Designing a minibinder against a Clostridium PqqD family protein

The target is a PqqD family protein from Clostridium, and the sequence used here may be one domain of it. Its binding site is mostly helical, with a short strand and some loops, and mixes hydrophobic and charged side chains.

Target sequence: MFNKKNKEKSQENFMIYRPLRKIEQWSVSDKKVKLFFNHNKPVEKFVRWLIKKSKVNDIELDEMGSMVWQLCDGTKTVYDIALALAQKFDDTEQNAINRLIMFLRYLSQKGWITFEKQ

Starting binder sequence: EIDFIALAAKATSIETLLKLFQEFDKYFDKFIQKFFRDKSKDQKEAERFFSQYDKLFSIVEEKIKKQ

The predicted pose of the binder on its target:
Amino acid sequence: MFNKKNKEKSQENFMIYRPLRKIEQWSVSDKKVKLFFNHNKPVEKFVRWLIKKSKVNDIELDEMGSMVWQLCDGTKTVYDIALALAQKFDDTEQNAINRLIMFLRYLSQKGWITFEKQ
Amino acid sequence: EIDFIALAAKATSIETLLKLFQEFDKYFDKFIQKFFRDKSKDQKEAERFFSQYDKLFSIVEEKIKKQ
């Protein structure tokens, strides 16, 4: 894994990426998204399967997270999503960007989204 | 305050490691969603949770490899 010293350039490149949901089974109820998980049927990555299987309960996102999730349809850039959040929740653009980047990192680490480059 | 790294390093079975990881993962989920919602939360605290996640996952992978 190469050089993280270009953090500012990496953030600029990241802002034009388009996050895309990878979980196909989810629903919206009362402004909250609920994610439904199936275990990975093939036994590759046995450790990952065990970790995910023991997480029996589905995940419910709060209102802000649910808005982000619904906007991760591959048509909006990270910047577009951040602006929508700042406006909806009365936040500065920079604070919305900073928080959104961390939330998208979380979703990506969980394997729930991917990023399409322009 | 629970030191998941120390507990994972001392764990003698894969089952114990996986349970520790699952417990940390619950805290991680709750923290990130609260961090995202709460404008006053410190970004350094979030980075610490991400670092702990990576370390725990590495410990699990290494102990699985040695079996």

The 67-residue binder initially meets the site with its second and third helices and the loop between them, chiefly along the target helix that carries R99, M102, F103, Y106 and Q109. All structures and outcomes here are computational predictions, and none comes from an assay. Each mutant is made from the running best and compared with it. Mutated positions always belong to the binder.

The first mutant combines D to E at position 29 with F to N at position 35, and the pair is predicted to reduce affinity for the target. Binder D29 makes a hydrogen bond to target Y106 and a salt bridge with K110, whereas the longer glutamate rests against target I59. The small, polar N35 only grazes target R99 and M102, which the phenylalanine packs against. Either loss could be responsible, and the starting design stays the running best.

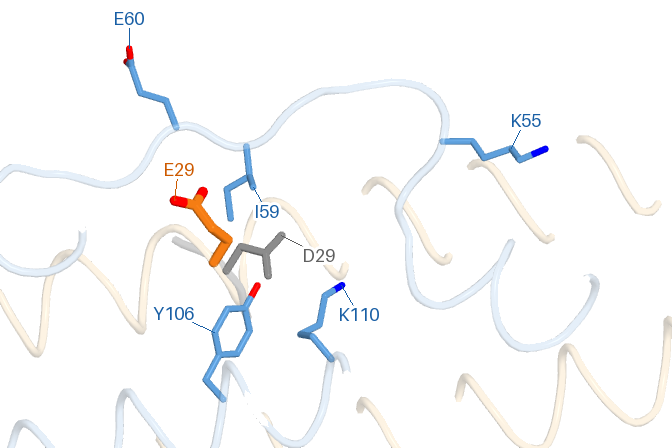
D to E at position 29 near target I59, Y106 and K110, with the old side chain gray, the new one orange and target residues blue. Each close-up shows one of several predicted models, with close polar atoms joined by dashes; the text counts only contacts that most of the models share.

With F to Y at position 28, the modelled interaction gains strength over the running best. The ring still lies against target Y106, and the tyrosine also packs against and hydrogen-bonds to target Q109. The added hydroxyl probably helps by supplying a polar partner at no cost in aromatic packing. Y28 is carried forward.

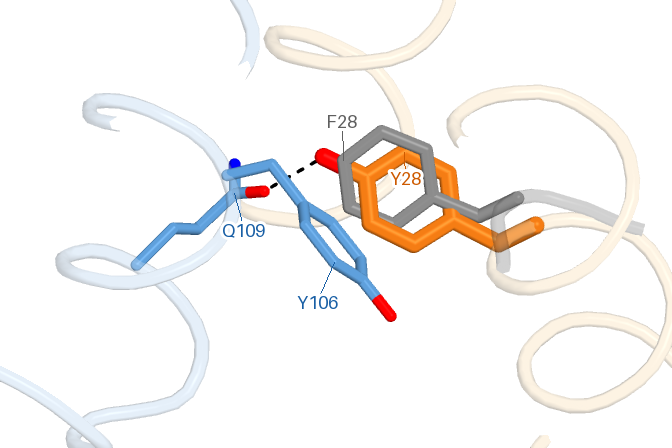
F to Y at position 28, with target Y106 and Q109.

When you put I to M at position 32 into the binder, predicted affinity rises. Isoleucine sits against target F103 and Y106, while methionine sits against M102 and Y106. A flexible, unbranched side chain may settle more easily along this target helix, and methionine generally suits a helical backbone. M32 joins the running best.

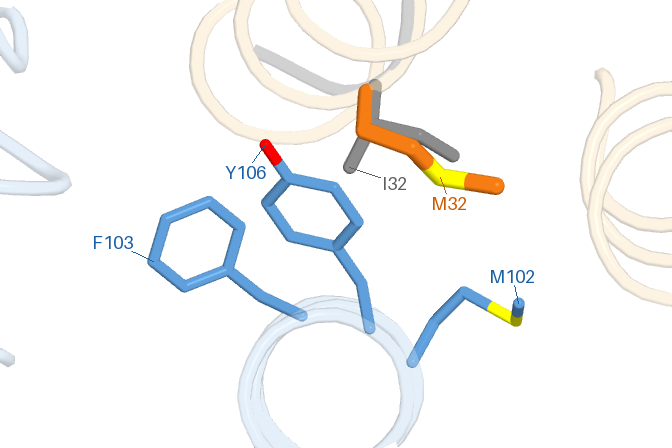
I to M at position 32, with target M102, F103 and Y106.

For Q to L at position 43 together with F to A at position 50, the prediction is little change in affinity. Binder Q43 hardly reaches the target, whereas leucine packs against target N98 and R99. Alanine at 50 keeps target R105 and a backbone hydrogen bond to Q109 but gives up the ring's packing on M102 and Q109. A gain may be cancelling a loss, and neither mutation is kept.

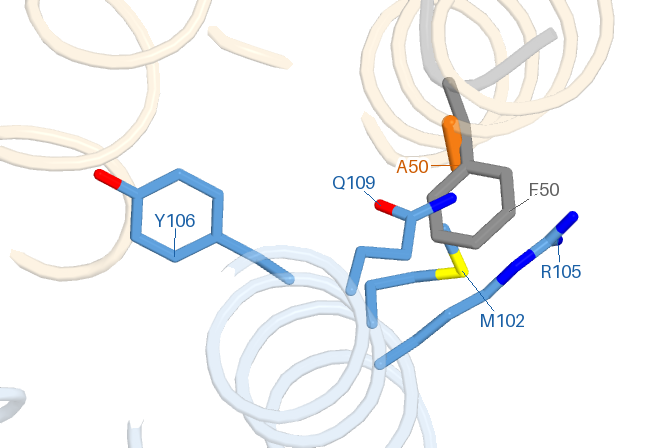
F to A at position 50, with target M102, R105, Y106 and Q109.

The next mutant pairs Q to L at position 43 with I to Y at position 64, and its computed engagement with the target intensifies. L43 now packs on target M102. Where I64 only brushes target V47 and L50, the larger tyrosine reaches F46 and W49, plausibly extending the interface over an aromatic patch. Neither mutation is tested alone, so they share the credit, and both are carried forward.

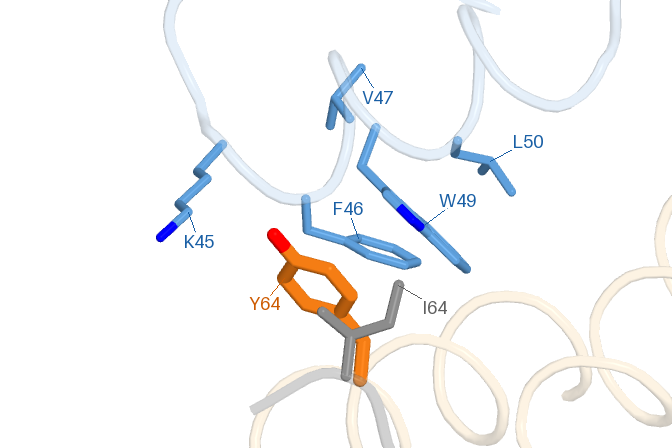
I to Y at position 64, with target F46, V47, W49 and L50.

Substituting F to L at position 36 and K to N at position 39 lowers predicted affinity. Binder F36 fills a pocket lined by target M64, G65, V68, L85, R99, L100 and F103, and leucine keeps only M64, R99 and F103. Position 39, in the loop, makes only glancing contact with either side chain. The emptier pocket is the likelier cause, and the running best stands.

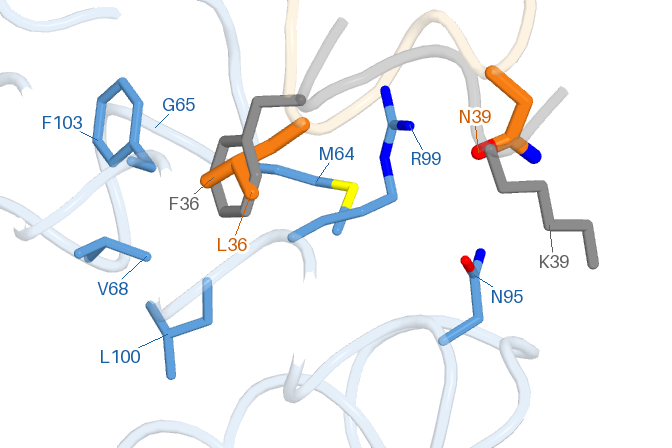
F to L at position 36 and K to N at position 39, with target M64, V68, N95, R99 and F103.

With I to L at position 14, the modelled interaction keeps about the strength of the running best. Both side chains pack against target W49, so this contact seems indifferent to where the side chain branches. I14 stays.

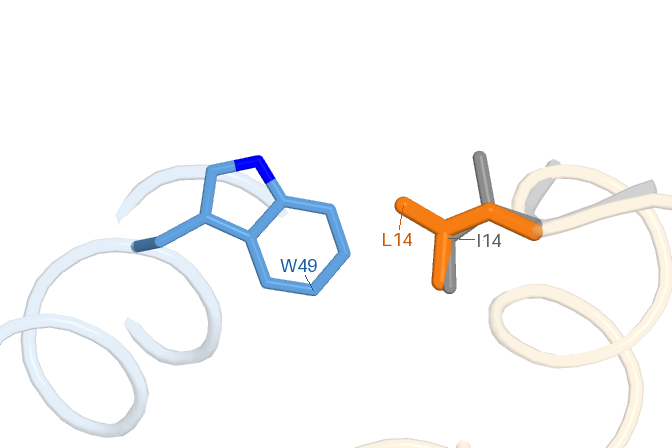
I to L at position 14, with target W49.

When you put F to L at position 36 into the binder by itself, predicted affinity falls. Leucine again loses target G65, V68, L85 and L100, which shows that this mutation is costly without any change at 39. Hydrophobicity alone appears insufficient, and the pocket probably needs the reach and flat shape of the phenyl ring. F36 is retained.

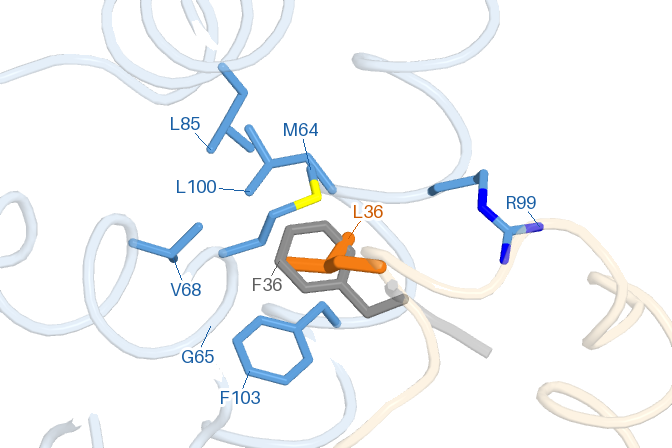
F to L at position 36, with target M64, G65, V68, L85, L100 and F103.

K to Q at position 55 registers as roughly neutral for predicted affinity. Neither side chain makes lasting contact with the target, which probably explains why removing the charge matters so little. The binder keeps its lysine.

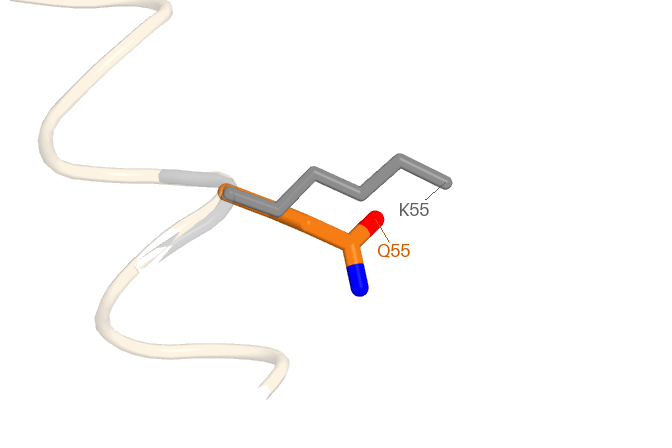
K to Q at position 55, with no target residue close enough to draw.

With F to K at position 57, computed engagement with the target fades. Binder F57 packs against target F46 and L50, while lysine holds on to F46 alone. A charged, flexible chain is presumably a poor cover for this hydrophobic patch, and the mutation is dropped.

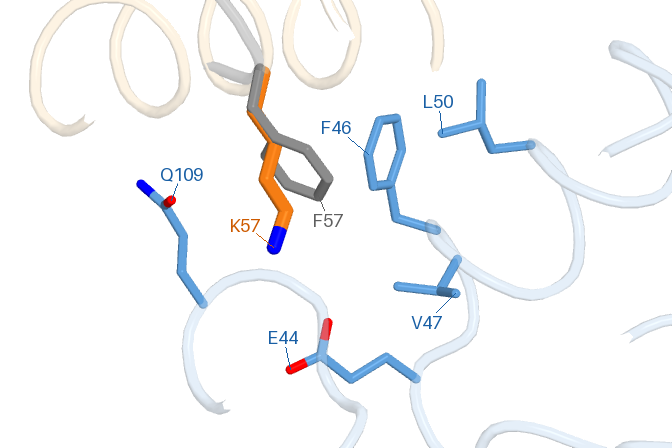
F to K at position 57, with target F46, V47 and L50.

The M to I substitution at position 32, which restores the starting residue, is predicted to reduce affinity. Isoleucine touches target F103 as well as methionine's partners M102 and Y106, so its own contacts do not explain the loss. Nearby, binder F35 loses target R99 and binder F36 loses L100, hinting that the branched residue shifts how the helix sits. M32 stays.

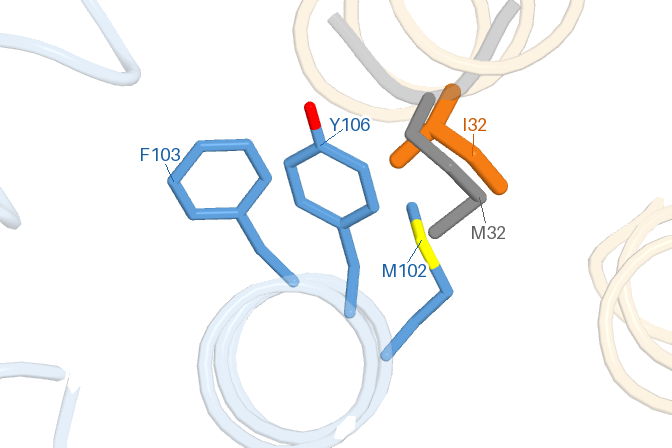
M to I at position 32, with target M102, F103 and Y106.

With Q to K at position 22 and A to G at position 46, the modelled interaction loses strength against the running best. Binder Q22 hydrogen-bonds to the backbone of target K53, while lysine merely rests on S54. Glycine removes the methyl group that packs on target M102, and it also tends to destabilize helices. The two effects cannot be separated, and neither mutation is kept.

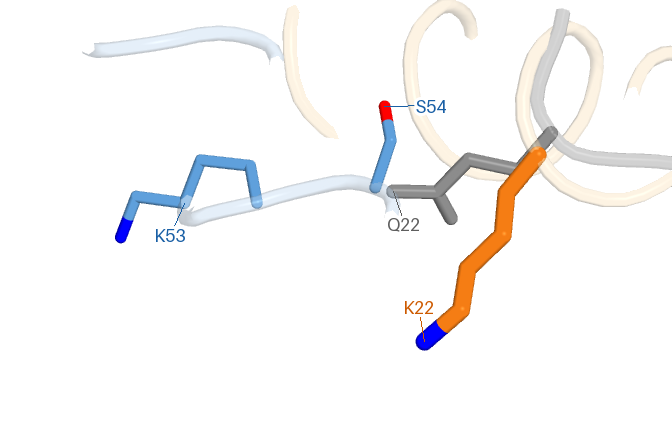
Q to K at position 22, with target K53 and S54.

When you put F to E at position 36 into the binder, predicted affinity falls sharply. The mutant has no reliable binding pose, so its contacts cannot be described. Replacing the ring with a carboxylate would bury a charge in a largely hydrophobic pocket, which is the likely problem. The running best is unchanged.

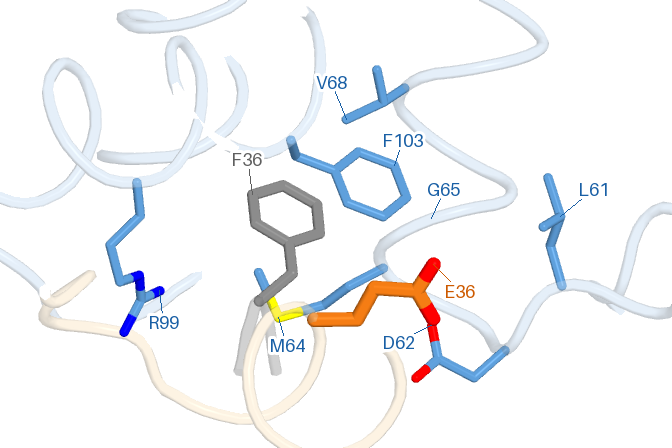
F to E at position 36, with the mutant laid onto the earlier design's pose near target M64, V68, R99 and F103.

For F to L at position 21 with F to M at position 50, the prediction is a loss of affinity. Position 21 touches target L50 either way. Methionine at 50 keeps target M102, R105 and Y106 and the backbone hydrogen bond to Q109, but no longer packs against Q109. Losing aromatic surface at either position could account for the result, and both phenylalanines stay.

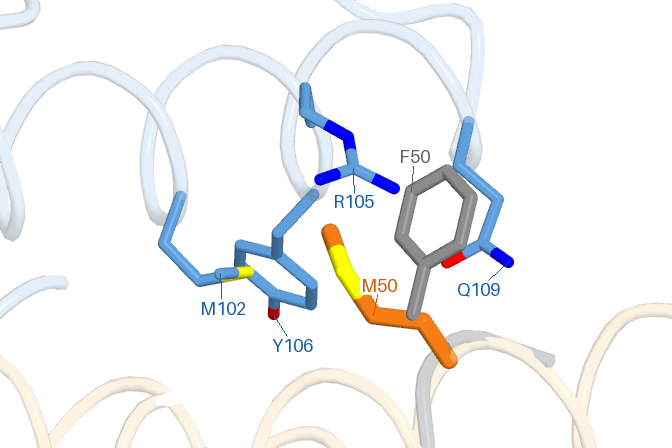
F to M at position 50, with target M102, R105, Y106 and Q109.

With M to V at position 32 and E to V at position 61, computed engagement fades steeply. V32 touches target F103 and Y106 but misses M102. V61 loses the glutamate's packing on target F46, and relieving the like-charge approach to target E44 does not rescue the mutant. Valines may also weaken both binder helices. Neither mutation is carried forward.

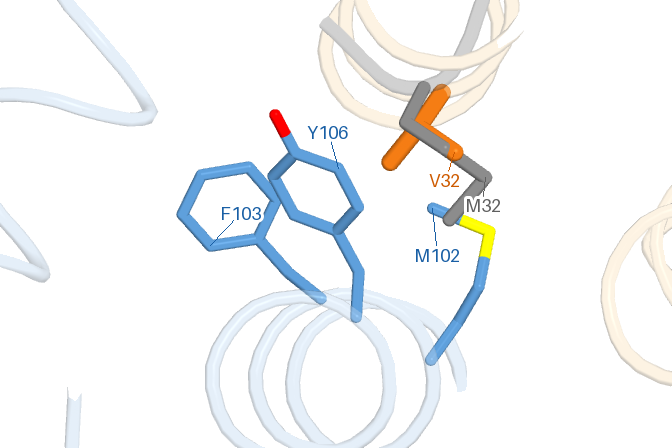
M to V at position 32, with target M102, F103 and Y106.

Substituting M to V at position 32 and F to W at position 36 greatly reduces predicted affinity. Valine keeps only target Y106. Tryptophan touches target M64, R99 and F103 but misses the rest of the pocket, suggesting it is too bulky to enter fully. Binder R37 also loses its salt bridge with target D62. The blame cannot be divided, and the running best stands.

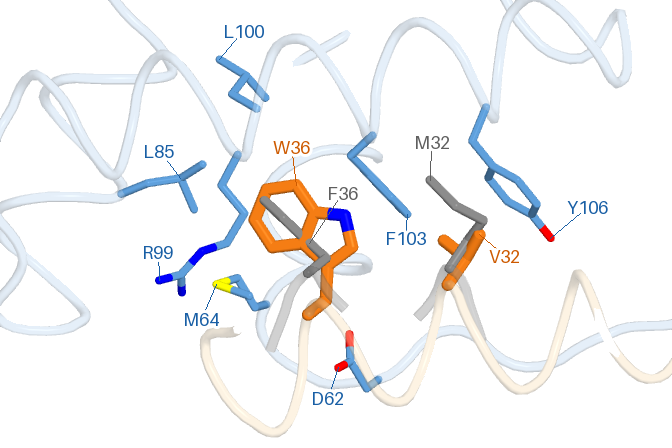
F to W at position 36 and M to V at position 32, with target D62, M64, R99, F103 and Y106.

With Q to R at position 33 and F to A at position 50, the modelled interaction is weaker than that of the running best. Binder Q33 hydrogen-bonds to the backbone of target E60 and D62 and packs on L61, all of which arginine trades for contact with I59. Alanine again gives up most of the ring's packing. Since A50 also appears in a neutral mutant, the lost backbone bonds may matter here, though neither mutation is isolated. Both are dropped.

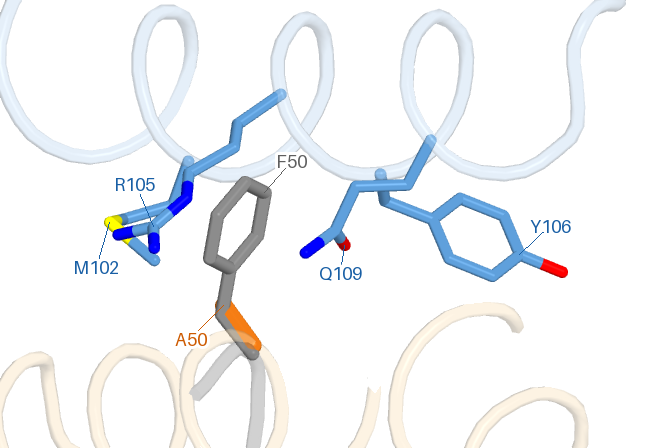
F to A at position 50, with target M102, R105, Y106 and Q109.

When you put F to Y at position 35 into the binder, predicted affinity holds about level. Both rings pack against target R99 and M102, and the hydroxyl finds no evident partner. F35 stays.

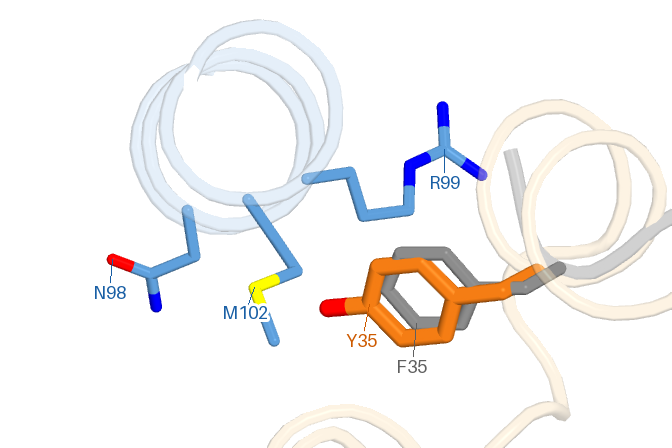
F to Y at position 35, with target N98, R99 and M102.

The best design overall carries F to Y at position 28, I to M at position 32, Q to L at position 43 and I to Y at position 64. It is predicted to bind far better than the starting design, with a confidently modelled interface.

Final binder sequence: EIDFIALAAKATSIETLLKLFQEFDKYYDKFMQKFFRDKSKDLKEAERFFSQYDKLFSIVEEKYKKQ

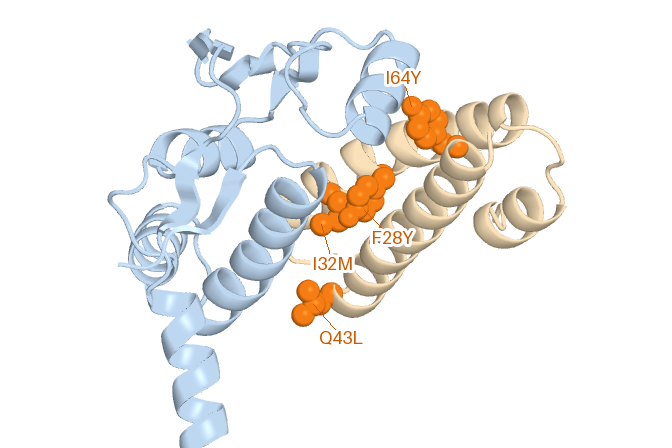
The whole final complex, with the target pale blue, the binder pale orange and side chains that differ from the start as orange spheres.

The predictions favor a binder anchored by phenylalanine at position 36, in the pocket around target M64, V68, L85 and F103. Along the target helix from R99 to Q109, they favor tyrosine at 28 for packing plus a hydrogen bond, methionine at 32 and either phenylalanine or tyrosine at 35. On the hydrophobic patch of target F46, W49 and L50, they favor phenylalanine over lysine at 57. Tyrosine at 64 on that patch and leucine at 43 against target M102 are favored as a pair.

The evidence for keeping binder F50 and the polar contacts of Q22, D29 and Q33 is less direct, since they change only alongside other mutations. Positions 14 and 55 tolerate the conservative swaps tried. The predictions argue against a smaller or charged side chain at 36 and against isoleucine at 32 and, with less certainty, against valine at 32 and tryptophan at 36.